Side-chain replacements in a nanobody against a PepSY domain-containing protein

The target, a PepSY domain-containing protein from a Candidatus Woesearchaeota archaeon: MKNSIKESYEKLLASKEFKHKGFLCGAFLICDIEDINNTEWQIDFYNTESDTITTYLVSKKIEITDNSKILKKEDVKIEKLNINEIKTSFEDIKNKIENILNKYKETAAKITVILQKQKIPMWNIIYITKKFNILNIKINAENGEVIEEKTVPLVSFERGGVKN

The starting binder, a 112-residue nanobody: EVQLVESGGGLVQAGGSLRLSCVASGINLRYSVLAWYRQPPGNERDWVATILLKFTFYADSVKGRFTVSRDNAKNTLYLQMNSLEPEDTATYYCWDYENDIWGQGTLVTVSS

The two are predicted to dock like this:
């Protein structure tokens, strides 16, 4: 990515394409690991009047990539993400998450980066590794603290329990 | 309170199709890592498919026959199962990796 989330958010707000009433509720990036420097942020806005989330891809131009209703009565609360609470950028945590990946002796194949408020503003990093493991890292976006590190296989280790 | 509820299981003849549903409450599926697993009678729980935003992943045994998808407006995960075989007989579970929550399961029986 060329821009921080904050830069992409500000570019979106200043654009002609942004006509949304509502609030920022999330931002994300998802790609194959080799594409991370060329993948742009997608920014989610929640519209309280229509109960929809609109996703904007912020690149050279701004595109709406999704606009879908959510099921209000059965969903968790959609929390406002205040951009000024984000004291730790993705760039600030990038080396930390790479060091954690190396600690587990894993090689990334795909990455998902999600920023949203779940009681606190949180970076949720999800690596899919070449060995088909998930490495999930959660970081407090206000102070950069690692809240959780979790690895699980995508496939069952007990697959061989059925004798050949 | 997070809950996952599977439905759509039943008895089907080999070569047939079924669509399973997993309705979620208490979580927003939009950013969730969600998976289908199955447990054949007397066996361990096997991975079937995973979805994460636009990424989908399949076990080799179901690739090309099964499709996982998500409808965020309905907070529902789907598993479309085509060209069913007797070895697909199992209880199918949806799973949310984030909260480590399983549904109750839905039984699929494929007769020859």
């Amino acid at each position: 990515m060329k821009n921080s989330i904050k830069e992409s958010y500000e570019k979106l707000l200043a654009s002609k394409e942004f006509k949304h009433k509502g609030f920022l509720c999330g931002a994300f990036l998802i790609c194959d690991i080799e594409d991370i420097n060329n993948t742009e942020w997608q920014i989610d806005f929640y519209n309280t009047e229509s109960d929809t989330i609109t996703t904007y891809l912020v690149s050279k131009k701004i595109e709406i990539t999704d606009n879908s209703k959510i099921l209000k009565k059965e969903d968790v609360k959609i929390e406002k993400l205040n951009i000024n609470e984000i004291k730790t950028s993705f760039e600030d945590i990038k080396n930390k998450i790479e060091n954690i990946l190396n600690k587990y002796k894993e090689t990334a194949a795909k990455i998902t980066v999600i920023l949203q408020k779940q009681k606190i503003p949180m970076w949720n990093i999800i690596y899919i590794t070449k060995k088909f493991n998930i490495l999930n890292i959660k970081i407090n976006a206000e102070n950069g603290e690692v809240i959780e590190e979790k690895t699980v296989p995508l496939v069952s280790f007990e697959r061989g329990g059925v004798k050949n | 309170e997070v809950q996952l509820v599977e439905s759509g299981g039943g008895l089907v003849q080999a070569g047939g199709s079924l669509r399973l549903s997993c309705v979620a409450s208490g979580i927003n599926l939009r950013y969730s890592v969600l998976a289908w697993y199955r447990q054949p009678p007397g066996n361990e729980r096997d991975w079937v498919a995973t979805i994460l935003l636009k990424f989908t992943f399949y076990a080799d045994s179901v690739k090309g026959r099964f499709t996982v998808s998500r409808d965020n407006a309905k907070n529902t995960l789907y598993l479309q199962m085509n060209s069913l075989e007797p070895e697909d007989t199992a209880t199918y579970y949806c799973w949310d990796y984030e909260n480590d929550i399983w549904g109750q399961g839905t039984l699929v029986t494929v007769s020859s």

The site lay mostly on the target's strands, where hydrophobic F28, I30, I126, I128 and I134 sat among charged D44, K110 and K138. Target loops around V76 and L154 completed it. Below, target residues are always labeled as such, and numbering is sequential along each chain, with no antibody scheme. All structures and binding effects were computed predictions, not measurements. Each trial started from the baseline, the best design up to that point.

Trial 1. T50->F replaced a CDR2 threonine that rested against target L154. When it was introduced, the predicted complex was tighter, and the variant became the baseline. F50 kept that contact and also reached target I128 and I134, probably filling hydrophobic space that threonine was too small to occupy.

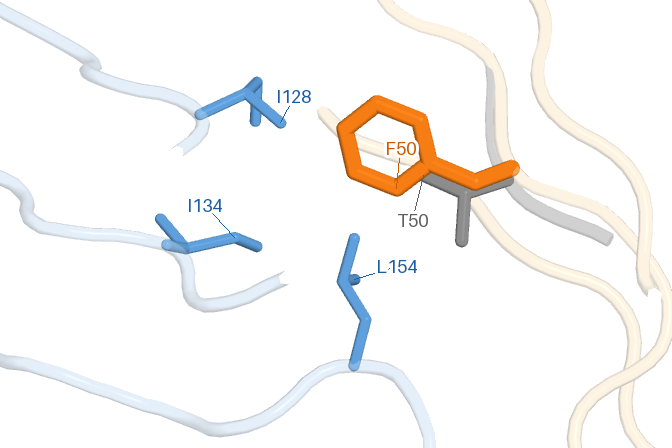
T50->F beside target I128, I134 and L154, with the old side chain gray, the new one orange and target residues blue. These views use one predicted model apiece and draw its polar contacts as dashes; the description keeps to bonds found in a majority of the models.

Trial 2. Y97->M changed a CDR3 tyrosine that touched target I134, K150 and V152 and hydrogen-bonded to target N136. The predicted binding verdict was neutral, so Y97 stayed. Methionine kept the same neighbors and bonded through its backbone to target K150, suggesting that the ring was dispensable.

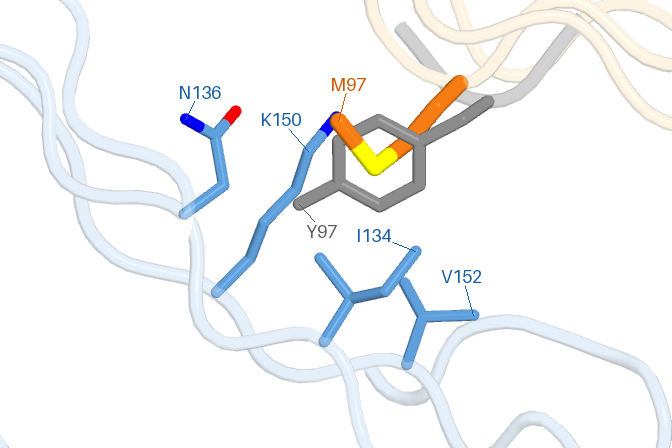
Y97->M beside target I134, N136, K150 and V152.

Trial 3. F55->Y added a hydroxyl to a CDR2 ring lying against target I30, C31 and K110. When it was modeled, the complex was destabilized, and F55 was retained. Tyrosine lost the contact with target C31, and nearby L53 left target I30. The polar hydroxyl may have disturbed the local packing.

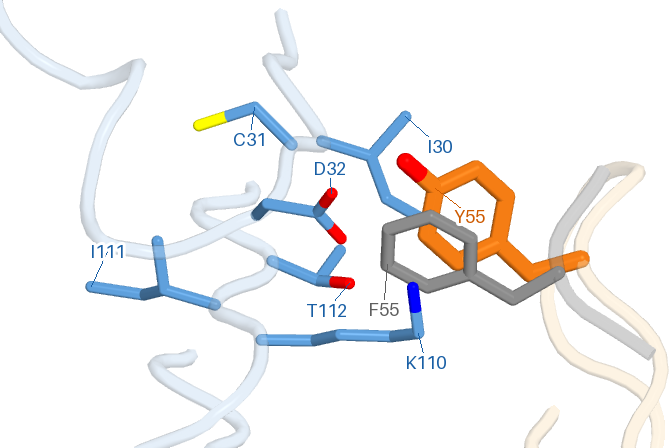
F55->Y beside target I30, C31, D32 and K110.

Trial 4. R30->K/F57->W altered two loops. In CDR1, R30 formed salt bridges with target D44 and D66 and contacted target I53 and T55; in CDR2, F57 touched target K110 and I128. Predicted binding strength seemed level with the baseline, which stood. K30 lost the bridge to target D66, while W57 added target F132. The effects may have been small or offsetting.

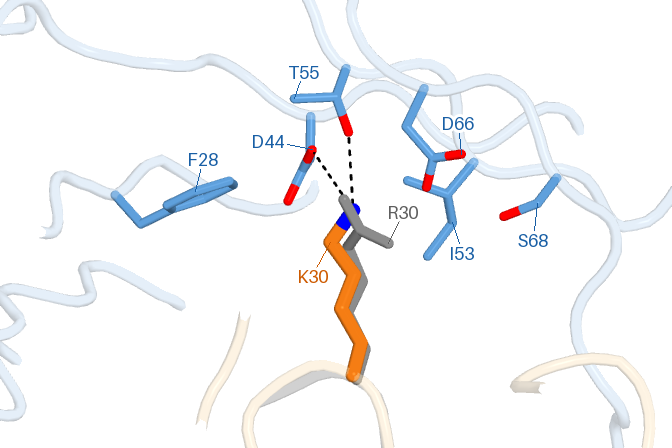
R30->K beside target D44, I53, T55 and D66.

Trial 5. F50->T/D100->E removed the ring spanning target I128, I134 and L154 and lengthened a CDR3 aspartate paired with target R159. With both introduced, the predicted complex was weaker, and neither was kept. T50 reached only target L154, and E100 switched to target K150. Given trial 1, lost packing at position 50 was the likely cause.

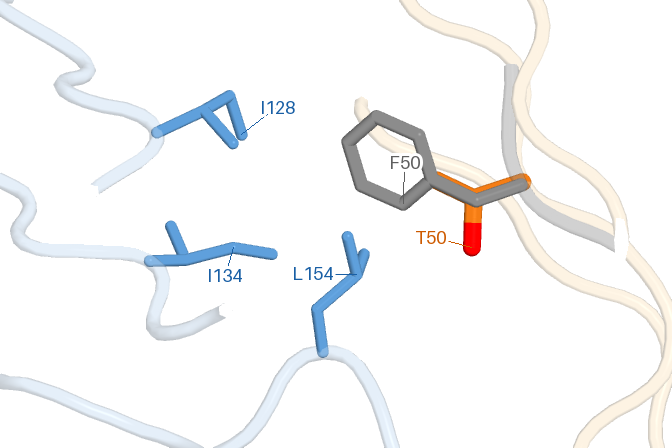
F50->T beside target I128, I134 and L154.

Trial 6. F50->T/F55->Y changed two CDR2 rings, one on target I128, I134 and L154, the other on target I30, C31 and K110. The computed verdict was unfavorable, and the pair was dropped. T50 again lost both isoleucines. Y55 hydrogen-bonded to the backbone of target C31 and D32, apparently too little to rescue two replacements that had each compared poorly with phenylalanine.

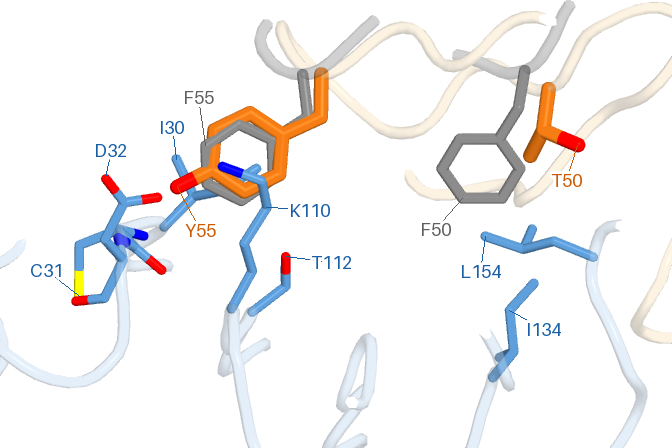
F50->T/F55->Y beside target I30, C31, D32, I134 and L154.

Trial 7. N28->G/F55->I removed a CDR1 side chain that grazed target I70, V76 and I78 and replaced the ring on target I30, C31 and K110. When the pair was modeled, complex stability was essentially unaffected, and the baseline stood. G28 only brushed target V76, and I55 kept just target I30. Position 55 thus seemed to tolerate a smaller nonpolar residue.

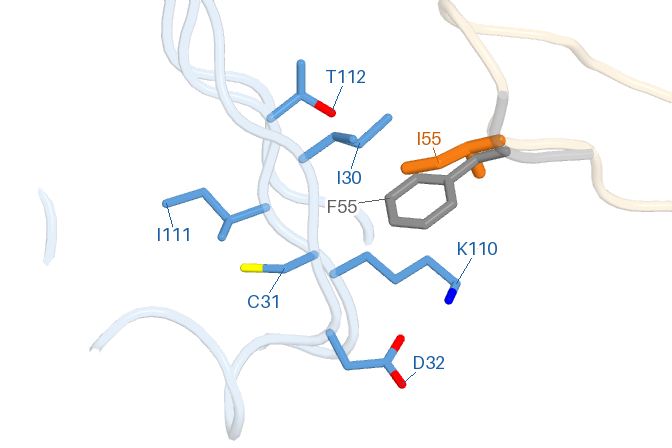
F55->I beside target I30, C31 and K110.

Trial 8. F55->Y/E98->D changed the same ring and shortened a CDR3 glutamate that paired with target K138 but lay near the like-charged target E148. Predicted binding seemed weaker than for the baseline, so both were discarded. D98 kept the salt bridge and escaped the like charge, while Y55 bonded to the backbone of target C31. Trial 3 pointed to tyrosine as the liability, although D98 was not tested alone.

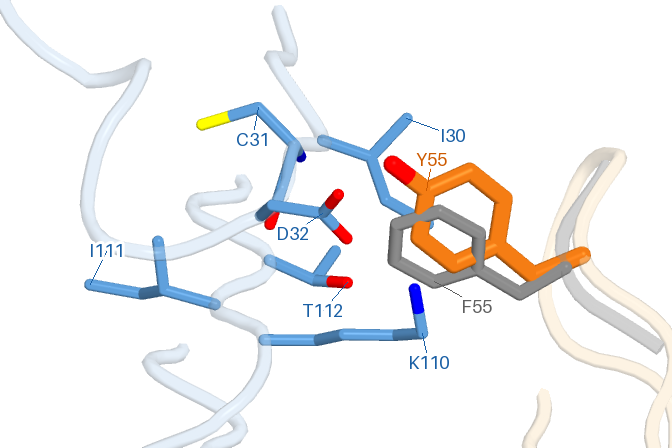
F55->Y beside target I30, C31, D32 and K110.

Trial 9. L52->F/F57->E enlarged a CDR2 leucine on target T112 and I126 and put an acid in place of the ring on target K110 and I128. Once these were introduced, the predicted complex was far weaker, and neither was kept. F52 added target I114, E57 merely skimmed target F132, and F50 lost target I134. Crowding at position 52 or a charge beside the hydrophobic surface could have been responsible.

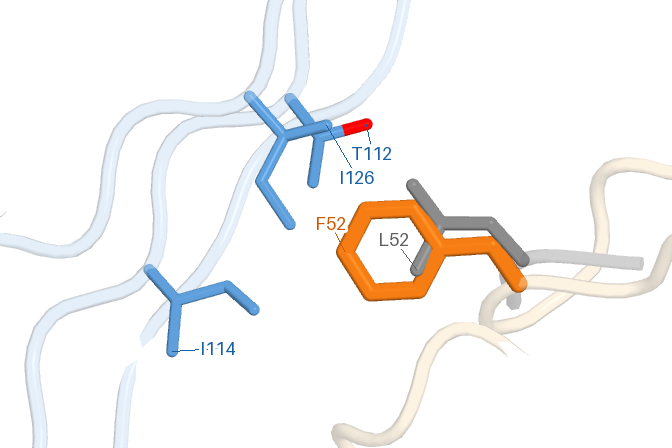
L52->F beside target T112, I114 and I126.

Trial 10. L53->R/D100->E replaced a CDR2 leucine on target F28 and I30, along with the aspartate paired with target R159. The predicted verdict was strongly unfavorable, leaving the baseline unchanged. R53 gave up target I30 and formed a salt bridge with target D44, which R30 lost; E100 again paired with target K150. Arginine plausibly sacrificed hydrophobic packing only to compete for an acid already engaged, though its effect was not isolated.

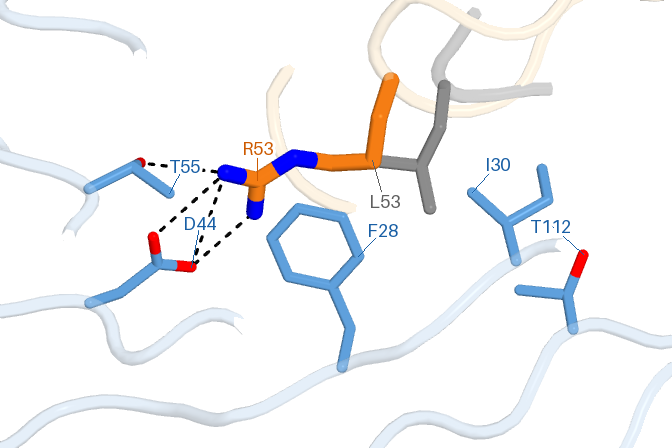
L53->R beside target F28, I30, D44 and T55.

Trial 11. R30->Y/W95->Y exchanged the arginine bridging target D44 and D66 and a CDR3 tryptophan in faint contact with target V152 and R159. When the pair was modeled, the complex was stabilized, and both entered the baseline. Y30 lost the salt bridges but kept target I53 and the hydrogen bond to target T55, and added target I70. Y95 settled against target F157, while G26 and N28 gained hydrogen bonds to target D75 and V76, respectively. Closer engagement of the target loops probably helped, but neither replacement could be credited alone.

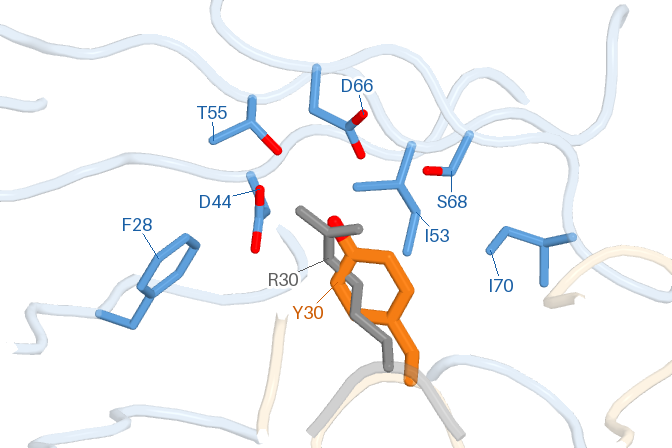
R30->Y beside target D44, I53, T55, D66 and I70.

Trial 12. Y30->N/F50->L removed two rings, the first contacting target I53, T55 and I70, the second target I128, I134 and L154. Predicted binding strength fell far below that of the baseline, which was retained. N30 instead hydrogen-bonded to target D66, L50 held only target L154, and the CDR1 bonds to target D75 and V76 disappeared. Both side chains seemed too small to span their patches.

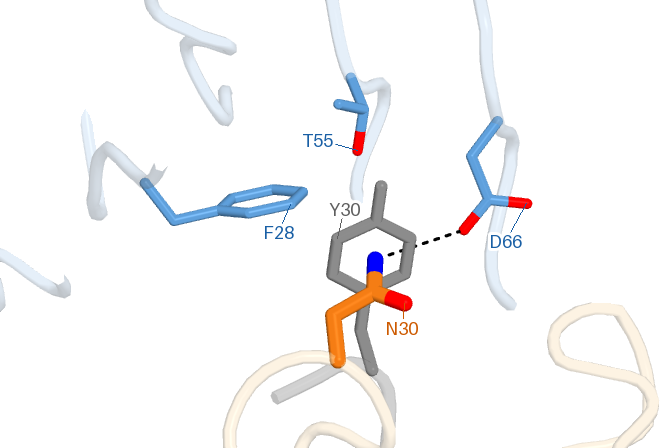
Y30->N beside target F28, T55 and D66, with the old binder laid onto the new pose.

Trial 13. N28->I/Y95->W replaced an asparagine that touched target V76 and I78, bonding to the valine's backbone, and the tyrosine on target F157. When these were introduced, the predicted complex was weaker, and both were dropped. I28 preserved the packing but could not make the side-chain hydrogen bond, and W95 met target V152 in place of target F157. Either loss may have mattered.

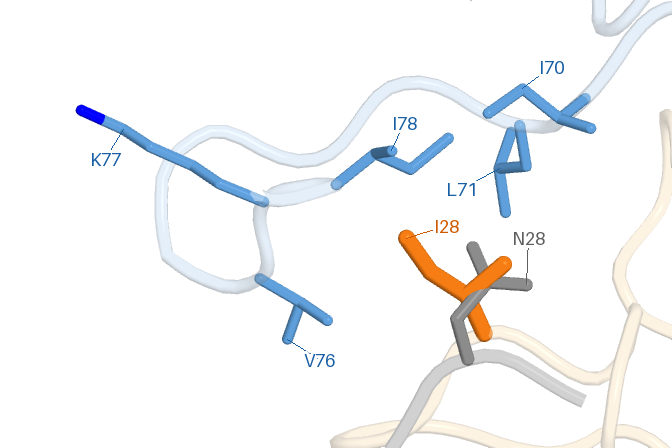
N28->I beside target I70, V76 and I78.

Trial 14. Y30->K/Y95->W exchanged the tyrosine on target I53, T55 and I70 and the one on target F157. The computed verdict was strongly unfavorable, so both tyrosines stayed. The binder shifted, with K30 pairing with target D44 and W95 resting on target R159. The CDR1 bonds to target D75 and V76 were lost again, and a salt bridge apparently could not replace the arrangement that the tyrosines supported.

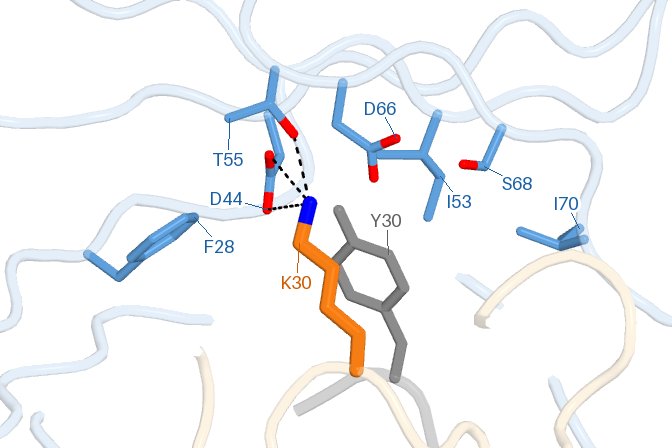
Y30->K beside target F28, D44, I53, T55 and I70.

Trial 15. F57->L trimmed the CDR2 side chain lying on target K110 and I128. When it was modeled, the complex was stabilized, and the variant became the baseline. L57 itself only grazed target L154, but F55 now reached target I128, and framework Y37 regained a hydrogen bond to the backbone of target L154. Leucine's own contacts did not explain the gain; it may have let its neighbors settle.

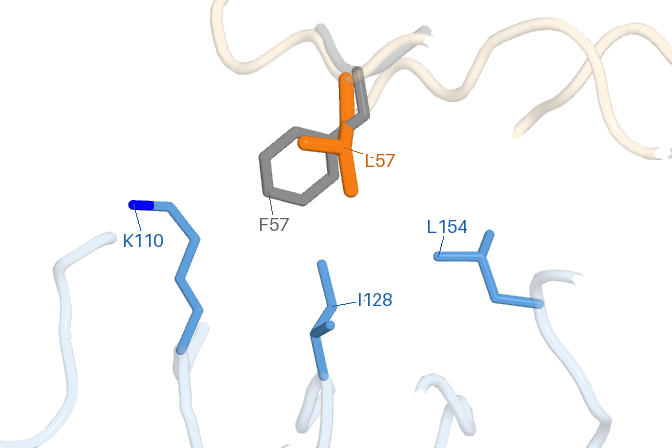
F57->L beside target K110, I128 and L154.

Trial 16. F55->L replaced the ring now touching target I30, K110 and I128. Predicted binding strength seemed level with the baseline, so F55 remained. L55 lost target I128, but L57 picked it up, and L53 gained target I30 and I114. The neighboring leucines appeared to compensate.

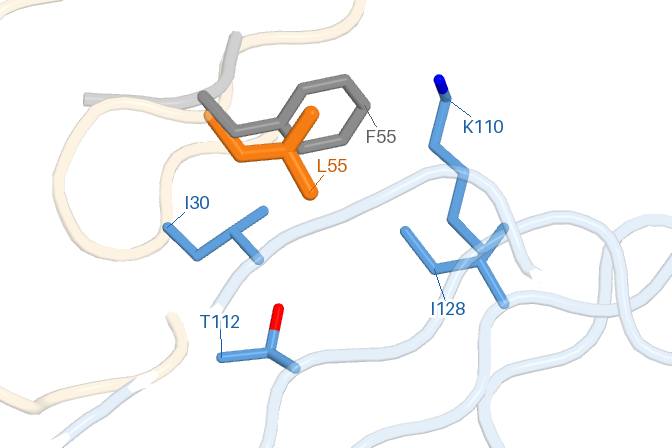
F55->L beside target I30, K110, T112 and I128.

The best design came from trial 15 and carried R30->Y/T50->F/F57->L/W95->Y. It was predicted to bind far better than the starting nanobody, with a confidently modeled interface.

Its sequence: EVQLVESGGGLVQAGGSLRLSCVASGINLYYSVLAWYRQPPGNERDWVAFILLKFTLYADSVKGRFTVSRDNAKNTLYLQMNSLEPEDTATYYCYDYENDIWGQGTLVTVSS

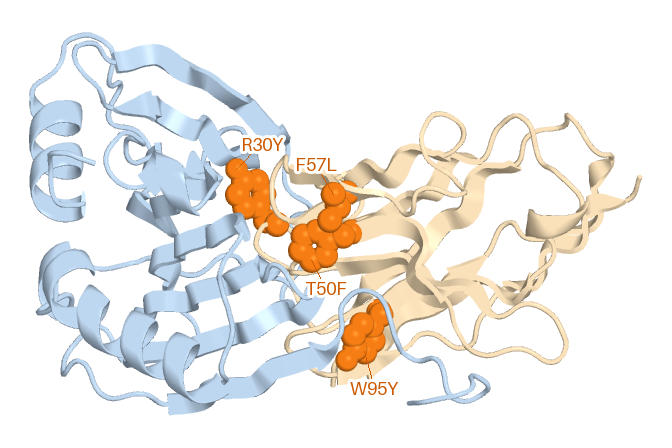
The whole final complex, with the target pale blue, the binder pale orange and side chains that differ from the start as orange spheres.

Overall, the predictions favored hydrophobic coverage of the target's strands together with close contact to its loops. They preferred phenylalanine at position 50, spanning target I128, I134 and L154, and tyrosines at 30 and 95 as a pair, reaching target I70 and F157. Leucine served better than phenylalanine at 57. Position 55 accepted several nonpolar side chains, and 97 accepted tyrosine or methionine. The favored interface also retained N28 bonded to the target backbone, leucines at 52 and 53, and E98 paired with target K138.

The predictions argued against tyrosine at 55 and threonine at 50. The largest losses came from L52->F/F57->E, L53->R/D100->E, Y30->N/F50->L and Y30->K/Y95->W. Although these were tested only as pairs, they suggested avoiding new charges in the hydrophobic part of CDR2, extra bulk at 52, and loss of the favored rings at 30, 50 and 95.